# Changing a minibinder against an MmcQ/YjbR family protein

The starting design is a three-helix, 67-residue minibinder that rests its first and third helices against an MmcQ/YjbR family DNA-binding protein from Alphaproteobacteria. None of these binders has been made or assayed, so all structures and binding effects are predictions.

Target: MTLDDYNGFCASLPATNHVVQWGGAHVWKVGTKVFAIGGWDQGRQLFVTFKCSDIAYDVLKEQPGLRPAPYLASRGMKWIQRQTSQSMDDGALEDYLRESHRLVALKLTKQARKELGLGAS

Starting design: HNMTYEELYQEMVRLFNALMNGEEGVDSEAFKEMEKILEEAAAQDPKNESVLEELQDMIDTFRDMAQ

Here is the predicted structure of the unmutated complex.
């Protein structure tokens, strides 16, 4: 997945916005909440970090080319970083990015979701 | 010796990159260090609103992800 592919996919999801922070990380939010971070290891490889369900986290965290997101795992937060496509191709990454967006949007207040057009719950 | 704004900003960037790469020395206290950097920047020049907003946004991103 290229940077343009990553940014294009995240932009296609509802109510998203983008900021580049920390000297080059591409941060995608739904409303005020982060659902994806795209960064590089040594400027060569796009690492994509995303939020998981408990089940997905337990399945993904030990697969080759995936790991618990550093720091966030020590805080008990269930984020996975895809470093390579060995266990998760770009189509699967897009599915997990869509799920991350859904999970994170549920953490917004009902008012915020309404204002963003994310549907009633 | 007080750190300059540039030094404080570069330290914040260093902490973030260390977190994303799992580098040694980054742990559960990195968020507290980021908050101290913002406090030091604000204490040195509260009028530099664009830099302070950028530092605050970086902290808020991590605060959000850690919740």
């Amino acid at each position: 997945m290229t940077l343009d592919d990553y940014n294009g996919f995240c932009a296609s999801l509802p109510a998203t916005n983008h900021v580049v922070q920390w000297g080059g990380a591409h941060v995608w939010k739904v409303g005020t909440k982060v659902f994806a971070i795209g960064g590089w290891d040594q400027g060569r490889q796009l690492f994509v970090t995303f939020k998981c369900s408990d089940i997905a986290y337990d399945v993904l965290k030990e697969q080759p080319g995936l790991r618990p997101a550093p720091y966030l795992a020590s805080r008990g937060m269930k984020w996975i970083q895809r470093q390579t496509s060995q266990s998760m191709d770009d189509g699967a990454l897009e599915d997990y990015l869509r799920e991350s967006h859904r999970l994170v949007a549920l953490k917004l207040t009902k008012q915020a979701r309404k204002e963003l057009g994310l549907g009633a719950s | 010796h007080n750190m300059t704004y540039e030094e404080l900003y570069q330290e914040m960037v260093r902490l973030f990159n260390a977190l994303m790469n799992g580098e040694e020395g980054v742990d559960s206290e990195a968020f507290k260090e980021m908050e101290k950097i913002l406090e030091e920047a604000a204490a040195q020049d509260p009028k530099n609103e664009s830099v302070l907003e950028e530092l605050q946004d970086m902290i808020d991103t991590f605060r959000d992800m850690a919740q």

The binder's Val13, Phe16, Met58, Thr61 and Phe62 surround target Trp22. Leu19 meets target Tyr71, Met65 covers a hydrophobic patch, and Asp64 forms a salt bridge with target Lys33.

Residues belong to the binder unless labelled as the target's. Each mutant is compared with its parent sequence, the best design so far.

## Valine in place of Asn21, threonine of Asp57, methionine of Ala66

Problem: Asn21 in helix 1 grazes target Arg67, while Asp57 and Ala66 in helix 3 brush target Gln21 and Arg75, respectively. What do more hydrophobic replacements do?

Solution: Predicted binding is essentially unchanged, and the parent sequence stays. Val21 meets target Phe47, Thr57 target Trp22, and Met66 target Tyr71 and Arg75. Thr61 loses its packing, possibly offsetting these gains.

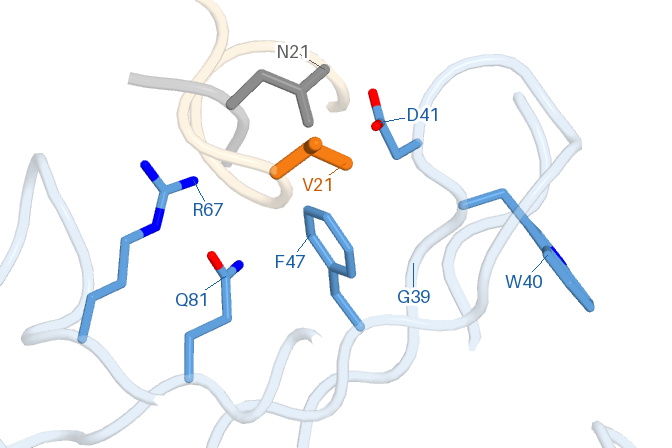
Valine (orange) in place of Asn21 (gray), with target residues including Phe47, Arg67 and Gln81 (blue). Throughout, dashed lines are the polar contacts of just the one model drawn; a bond that most other predictions lack is treated as absent in the text.

## Isoleucine in place of Val26, alanine of Asp60

Problem: Neither loop residue Val26 nor Asp60 in helix 3 consistently touches the target. Does replacing them matter?

Solution: The predicted effect is neutral, and neither change is kept. The mutant's placement is uncertain, so contacts offer no explanation.

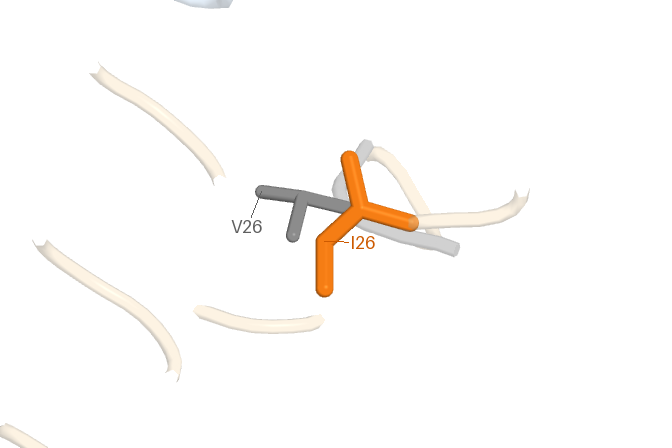
Isoleucine in place of Val26, with no target residue close enough to draw.

## Methionine in place of Leu19, tryptophan of Met58, valine of Asp64

Problem: Leu19 in helix 1 touches target Tyr71; Met58 and Asp64 in helix 3 engage target Trp22 and Lys33. How does this mutant fare?

Solution: It is predicted to impair binding and is dropped. No reliable pose emerges, but valine cannot form the salt bridge, and tryptophan may crowd target Trp22.

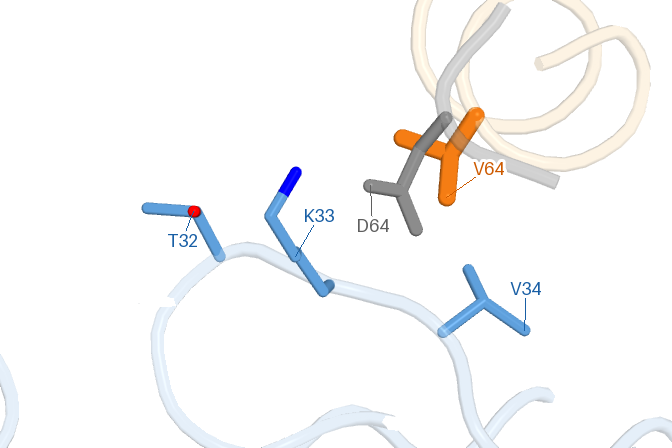
Valine in place of Asp64, near target Lys33 and Val34.

## Phenylalanine in place of Asn17, glutamine of Met20

Problem: In helix 1, Asn17 skims target Trp22, and Met20 skims target Ile37, Gln81 and their neighbours. What follows?

Solution: The predicted effect is negative, so the parent sequence stands. The aromatic ring may fit poorly, or glutamine may be too polar; neither is tested alone.

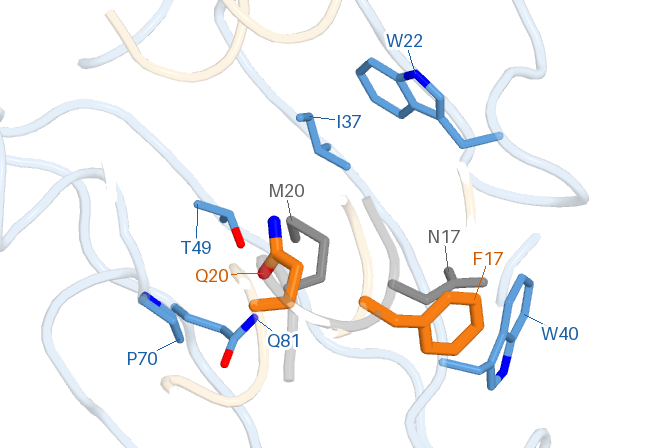
Glutamine in place of Met20 and phenylalanine of Asn17, overlaid on the parent pose near target Trp22 and Ile37.

## Histidine in place of Phe16, methionine of Leu19, tryptophan of Met20, alanine of Ser28

Problem: Phe16 and Leu19 in helix 1 lie against target Trp22 and Tyr71. Met20 makes glancing contacts, and loop residue Ser28 no steady ones. What happens?

Solution: By the model, this mutant is less likely to bind, and it is discarded. Polar histidine may be a poorer partner for target Trp22, though the other changes could contribute.

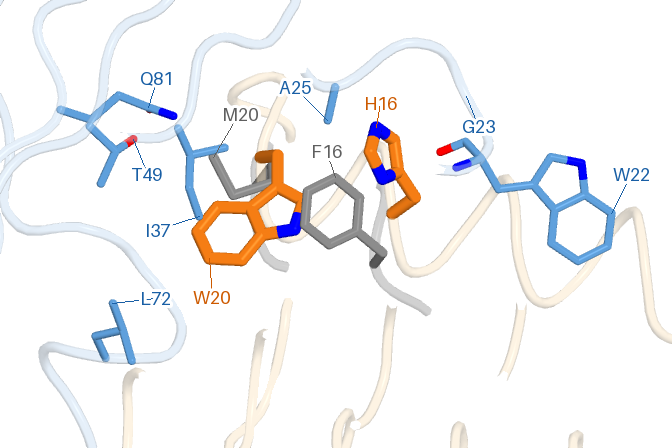
Tryptophan in place of Met20 and histidine of Phe16, near target Trp22 and Ile37.

## Glutamine in place of Met20 and Glu23, alanine of Ile37, phenylalanine of Leu55

Problem: Met20 lightly touches the target, while Glu23 (loop), Ile37 (helix 2) and Leu55 (helix 3) lack lasting contact. Does predicted binding shift?

Solution: The predicted effect is strongly positive, and this becomes the parent sequence. Gln20 only grazes the target and the other three remain unengaged. Met12 and Glu54 now contact target Trp22, while Val13 leaves it and Asp64 loses some packing. The changes may act indirectly, by adjusting how the helices sit.

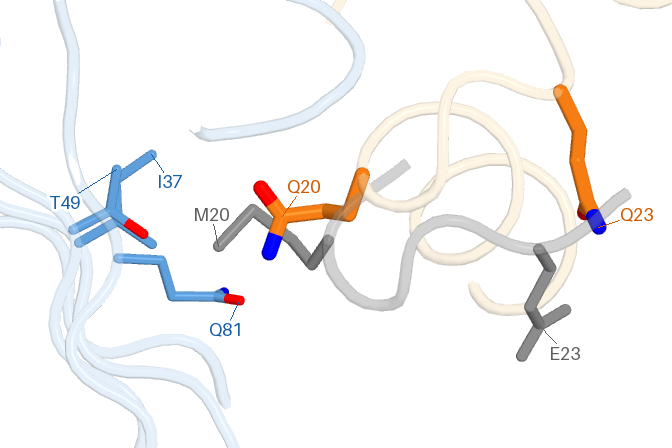
Glutamine in place of Met20 and Glu23, with target Ile37, Thr49 and Gln81.

## Serine in place of Val13, lysine of Ala66

Problem: Val13 in helix 1 now rests on target Gly23, and Ala66 on target Arg75. How do polar replacements fare?

Solution: They are predicted to impair binding greatly and are not kept. Lysine may repel the arginine, and serine offers less packing surface.

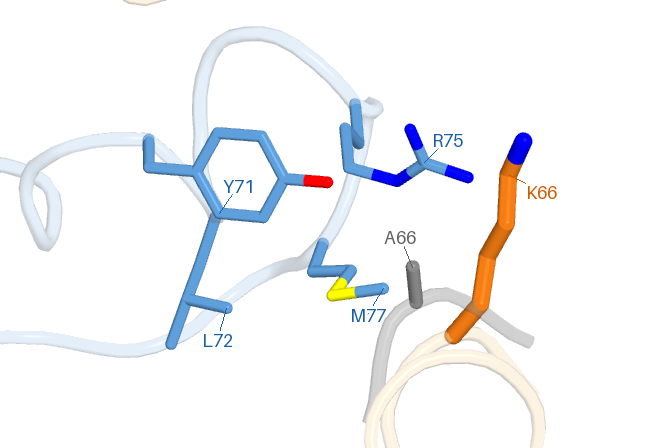
Lysine in place of Ala66, near target Tyr71 and Arg75.

## Methionine in place of Gly22, glutamine of Glu54, tyrosine of Asp64, valine of Met65

Problem: Loop residue Gly22 brushes target Tyr71. In helix 3, Glu54 hydrogen-bonds to target Trp22, Asp64 pairs with target Lys33, and Met65 covers target Val34, Ile37, Leu72 and Trp79. What results?

Solution: The model finds binding far less likely, so the parent sequence remains. Tyrosine lacks the salt bridge's charge, and valine is probably too short to span the patch.

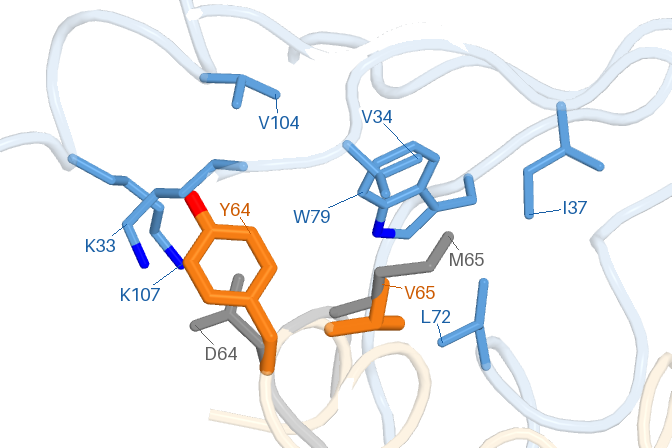
Valine in place of Met65 and tyrosine of Asp64, overlaid on the parent pose near target Lys33 and Trp79.

## Asparagine in place of Tyr9, lysine of Val26, glutamate of Phe62, arginine of Ala66

Problem: Tyr9 in helix 1 hydrogen-bonds to target Gly23, Val26 grazes target Tyr71, and Ala66 meets target Arg75. Phe62 in helix 3 touches target Trp22, Ile37 and Tyr71. What is the effect?

Solution: The predicted effect is strongly negative, and the mutant is dropped. Burying glutamate among nonpolar groups is a plausible cost, as is placing two arginines together.

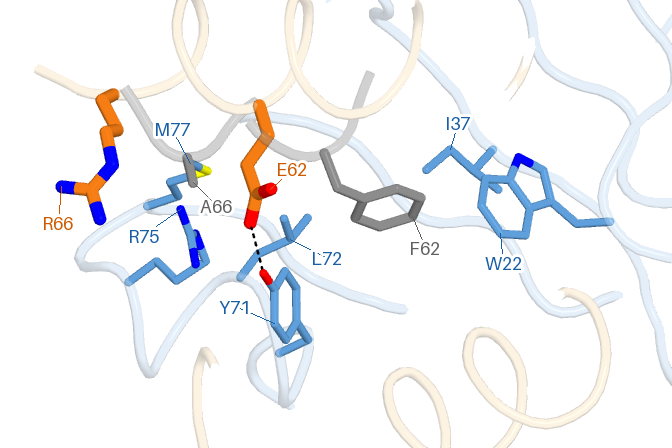
Glutamate in place of Phe62 and arginine of Ala66, near target Trp22, Tyr71 and Arg75.

## Aspartate in place of Glu54, glutamate of Asp64, tyrosine of Gln67

Problem: Glu54 bonds to target Trp22, Asp64 to target Lys33, and the backbone of terminal Gln67 to target Lys107. With charges conserved, what happens?

Solution: The changes are predicted to impair binding severely and are discarded. The acids' lengths may matter for reaching their partners, although tyrosine could also be responsible.

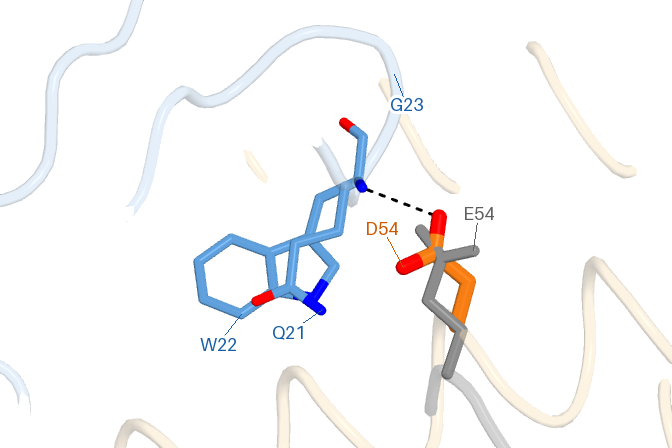
Aspartate in place of Glu54, near target Gln21 and Trp22.

## Glutamate in place of Val13, tyrosine of Gly22, phenylalanine of Met58, isoleucine of Phe62

Problem: Val13 meets target Gly23, Gly22 skims target Pro70 and Tyr71, and Met58 and Phe62 flank target Trp22. How does this combination do?

Solution: It is much less likely to bind, by the model, and is set aside. Reshaping the pocket around target Trp22 and adding a nearby charge may spoil the fit.

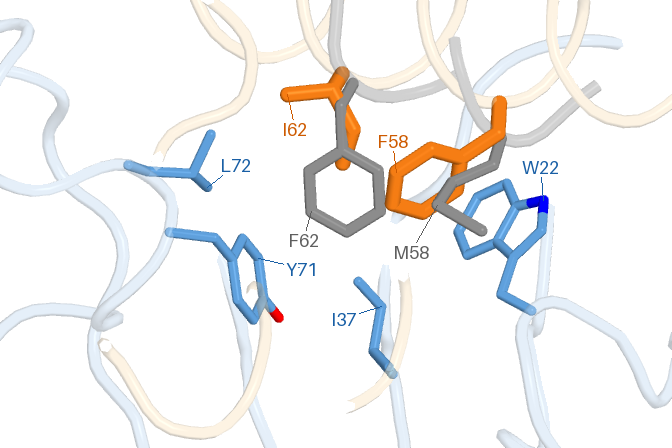
Isoleucine in place of Phe62 and phenylalanine of Met58, near target Trp22 and Tyr71.

## Asparagine in place of Val13, valine of Leu19, glutamine of Glu54, serine of Ala66

Problem: These residues contact target Gly23, Tyr71, Trp22 and Arg75, respectively. What do replacements of similar size do?

Solution: Their predicted effect is strongly negative, and none is kept. Several small losses in packing and hydrogen bonding may add up.

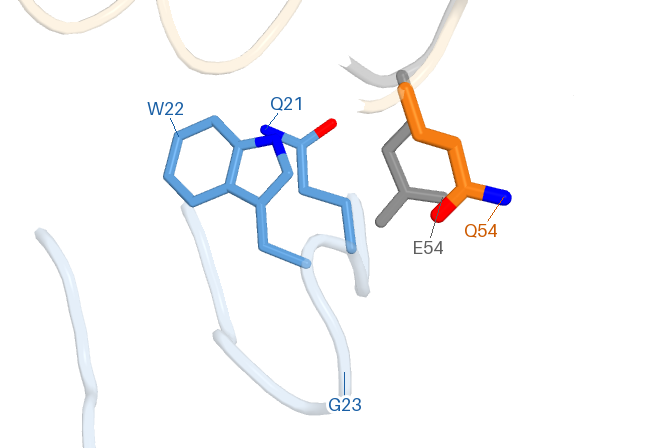
Glutamine in place of Glu54, near target Gln21 and Trp22.

## Glutamate in place of Leu19, phenylalanine of Glu54

Problem: Leu19 leans on target Tyr71, and Glu54 bonds to the backbone of target Trp22. What if acidic and hydrophobic character trade places?

Solution: The exchange is predicted to impair binding sharply and is dropped. Phenylalanine's side chain cannot make that hydrogen bond, and glutamate probably suits the tyrosine ring poorly.

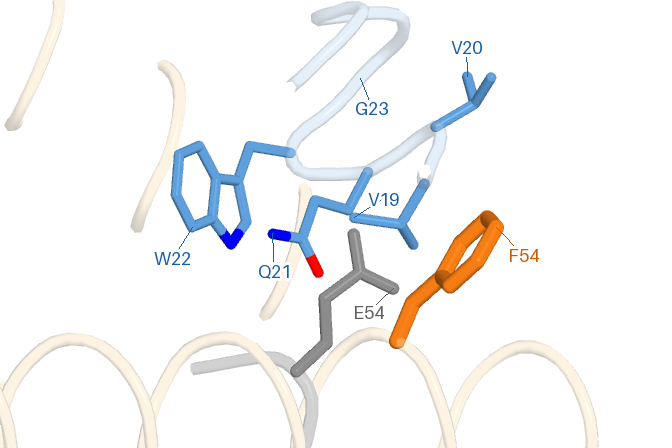
Phenylalanine in place of Glu54, overlaid on the parent pose near target Gln21 and Trp22.

## Isoleucine in place of Val13, leucine of Phe16, valine of Leu19, serine of Asp57

Problem: The three helix 1 residues cover target Trp22, Gly23, Ala25 and Tyr71, while Asp57 hydrogen-bonds to target Gln21. How does the model respond?

Solution: Binding becomes far less likely by the model, and the parent sequence stays. Helix 1 may need particular shapes as well as hydrophobicity, or serine may fall short of target Gln21.

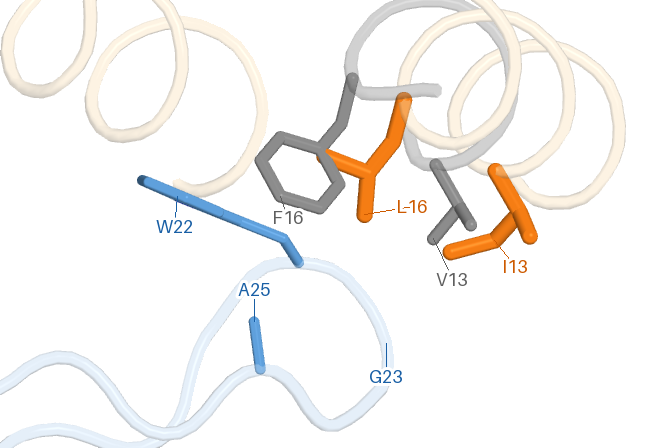
Leucine in place of Phe16 and isoleucine of Val13, near target Trp22, Gly23 and Ala25.

## Histidine in place of Asn21, tyrosine of Asp57, arginine of Met65

Problem: Asn21 brushes target Arg67, Asp57 bonds to target Gln21, and Met65 occupies the patch beside target Trp79. What follows?

Solution: The predicted effect is large and negative, so the mutant is discarded. Arginine's charge on a hydrophobic patch is a likely contributor.

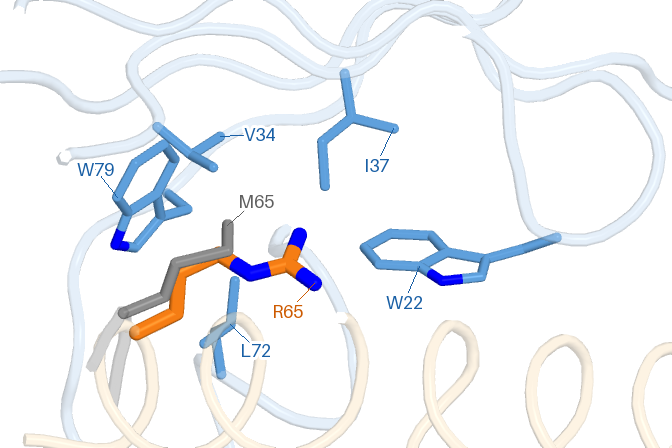
Arginine in place of Met65, overlaid on the parent pose near target Val34, Leu72 and Trp79.

## Lysine in place of Asn21, histidine of Asn48, isoleucine of Val51

Problem: Asn21 grazes target Arg67 and Pro70; Asn48 and Val51 in helix 3 have no stable target contact. What results?

Solution: The changes are predicted to improve binding and enter the parent sequence. Lys21 makes only glancing contacts and the other two no steady ones, so the interface does not explain the gain.

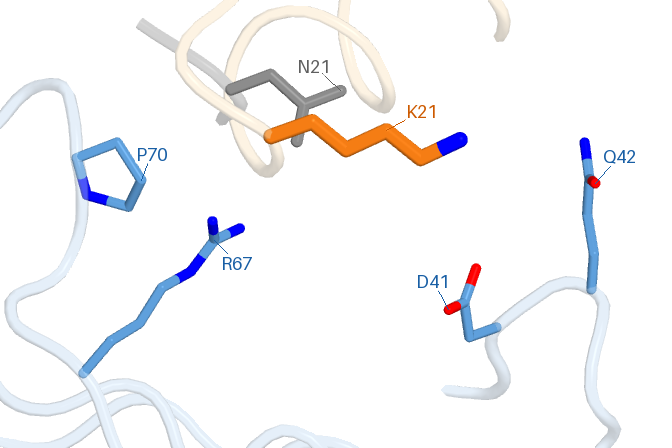
Lysine in place of Asn21, near target Gln42, Arg67 and Pro70.

## Aspartate in place of Phe16, tyrosine of Leu19, glutamate of Asp27, valine of Asp64

Problem: Phe16 and Leu19 touch target Trp22 and Tyr71. Loop residue Asp27 forms a salt bridge with target Arg75, as Asp64 does with target Lys33. What happens?

Solution: This mutant is far less likely to bind, by the model, and is dropped. It probably buries a charge beside target Trp22 while giving up a salt bridge.

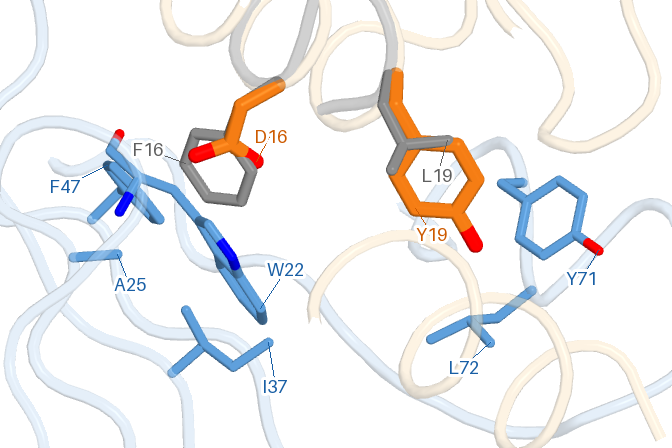
Aspartate in place of Phe16 and tyrosine of Leu19, overlaid on the parent pose near target Trp22 and Tyr71.

## Methionine in place of Gln20, asparagine of Lys21

Problem: In helix 1, Gln20 skims target Gln81 and Lys21 skims target Arg67. What does restoring the starting residues do?

Solution: The predicted effect is positive, and both changes are kept. Met20 joins Phe16 against target Phe47, and its backbone hydrogen-bonds to target Arg67 and Gln81. Asn21 also bonds to that arginine. Methionine probably suits the ring better, and asparagine may relieve charge repulsion.

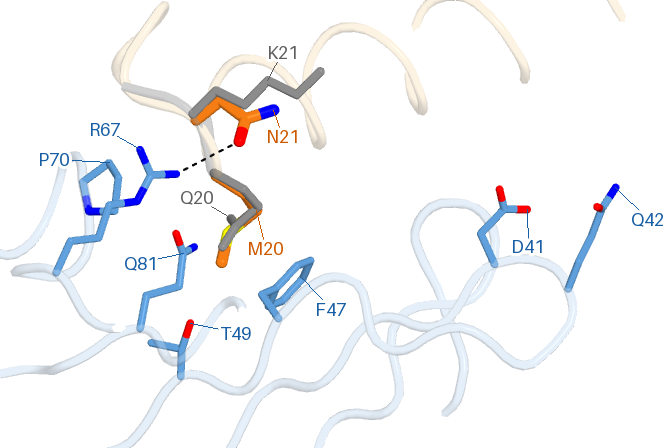
Methionine in place of Gln20 and asparagine of Lys21, near target Phe47, Arg67 and Gln81.

## The final design and what the target favors

The best design overall is this last mutant: HNMTYEELYQEMVRLFNALMNGQEGVDSEAFKEMEKALEEAAAQDPKHESILEEFQDMIDTFRDMAQ

It is predicted to bind far better than the start, from which it differs by Gln23, Ala37, His48, Ile51 and Phe55. None makes steady target contact, which suggests that their combined benefit is indirect.

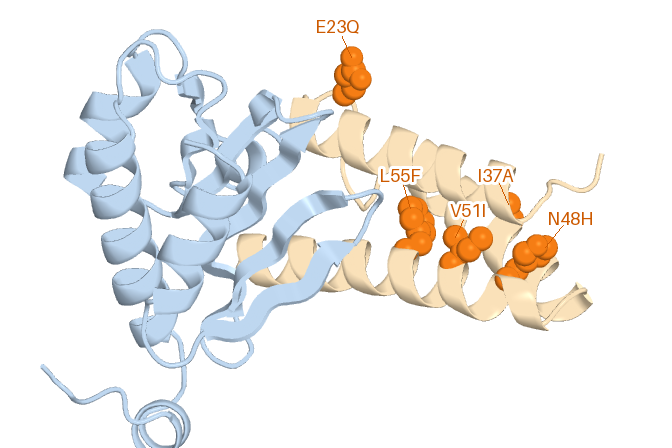
The final complex, with the target pale blue, the binder pale orange and side chains that differ from the start as orange spheres.

The predictions favor a hydrophobic pocket for target Trp22, lined by Met12, Phe16, Met58, Thr61 and Phe62, with Tyr9 and Val13 against target Gly23. They also favor aliphatic Leu19 and Val26 on target Tyr71, small Ala66 beside target Arg75, and long, flexible, nonpolar side chains at positions 20 and 65, for target Phe47 and the patch around target Trp79.

Around this core, the favored polar partners are Glu54 for the backbone of target Trp22, Asp57 for target Gln21, Asp64 for target Lys33 and Asn21 for target Arg67.

Every mutant combines changes, and those predicted to impair binding lack reliable poses, so preferences at single positions remain inferences. Within that limit, the predictions favor keeping charge out of the hydrophobic contacts, avoiding positive residues beside target Arg75, and preserving both the pocket's shape and the lengths of the acidic side chains.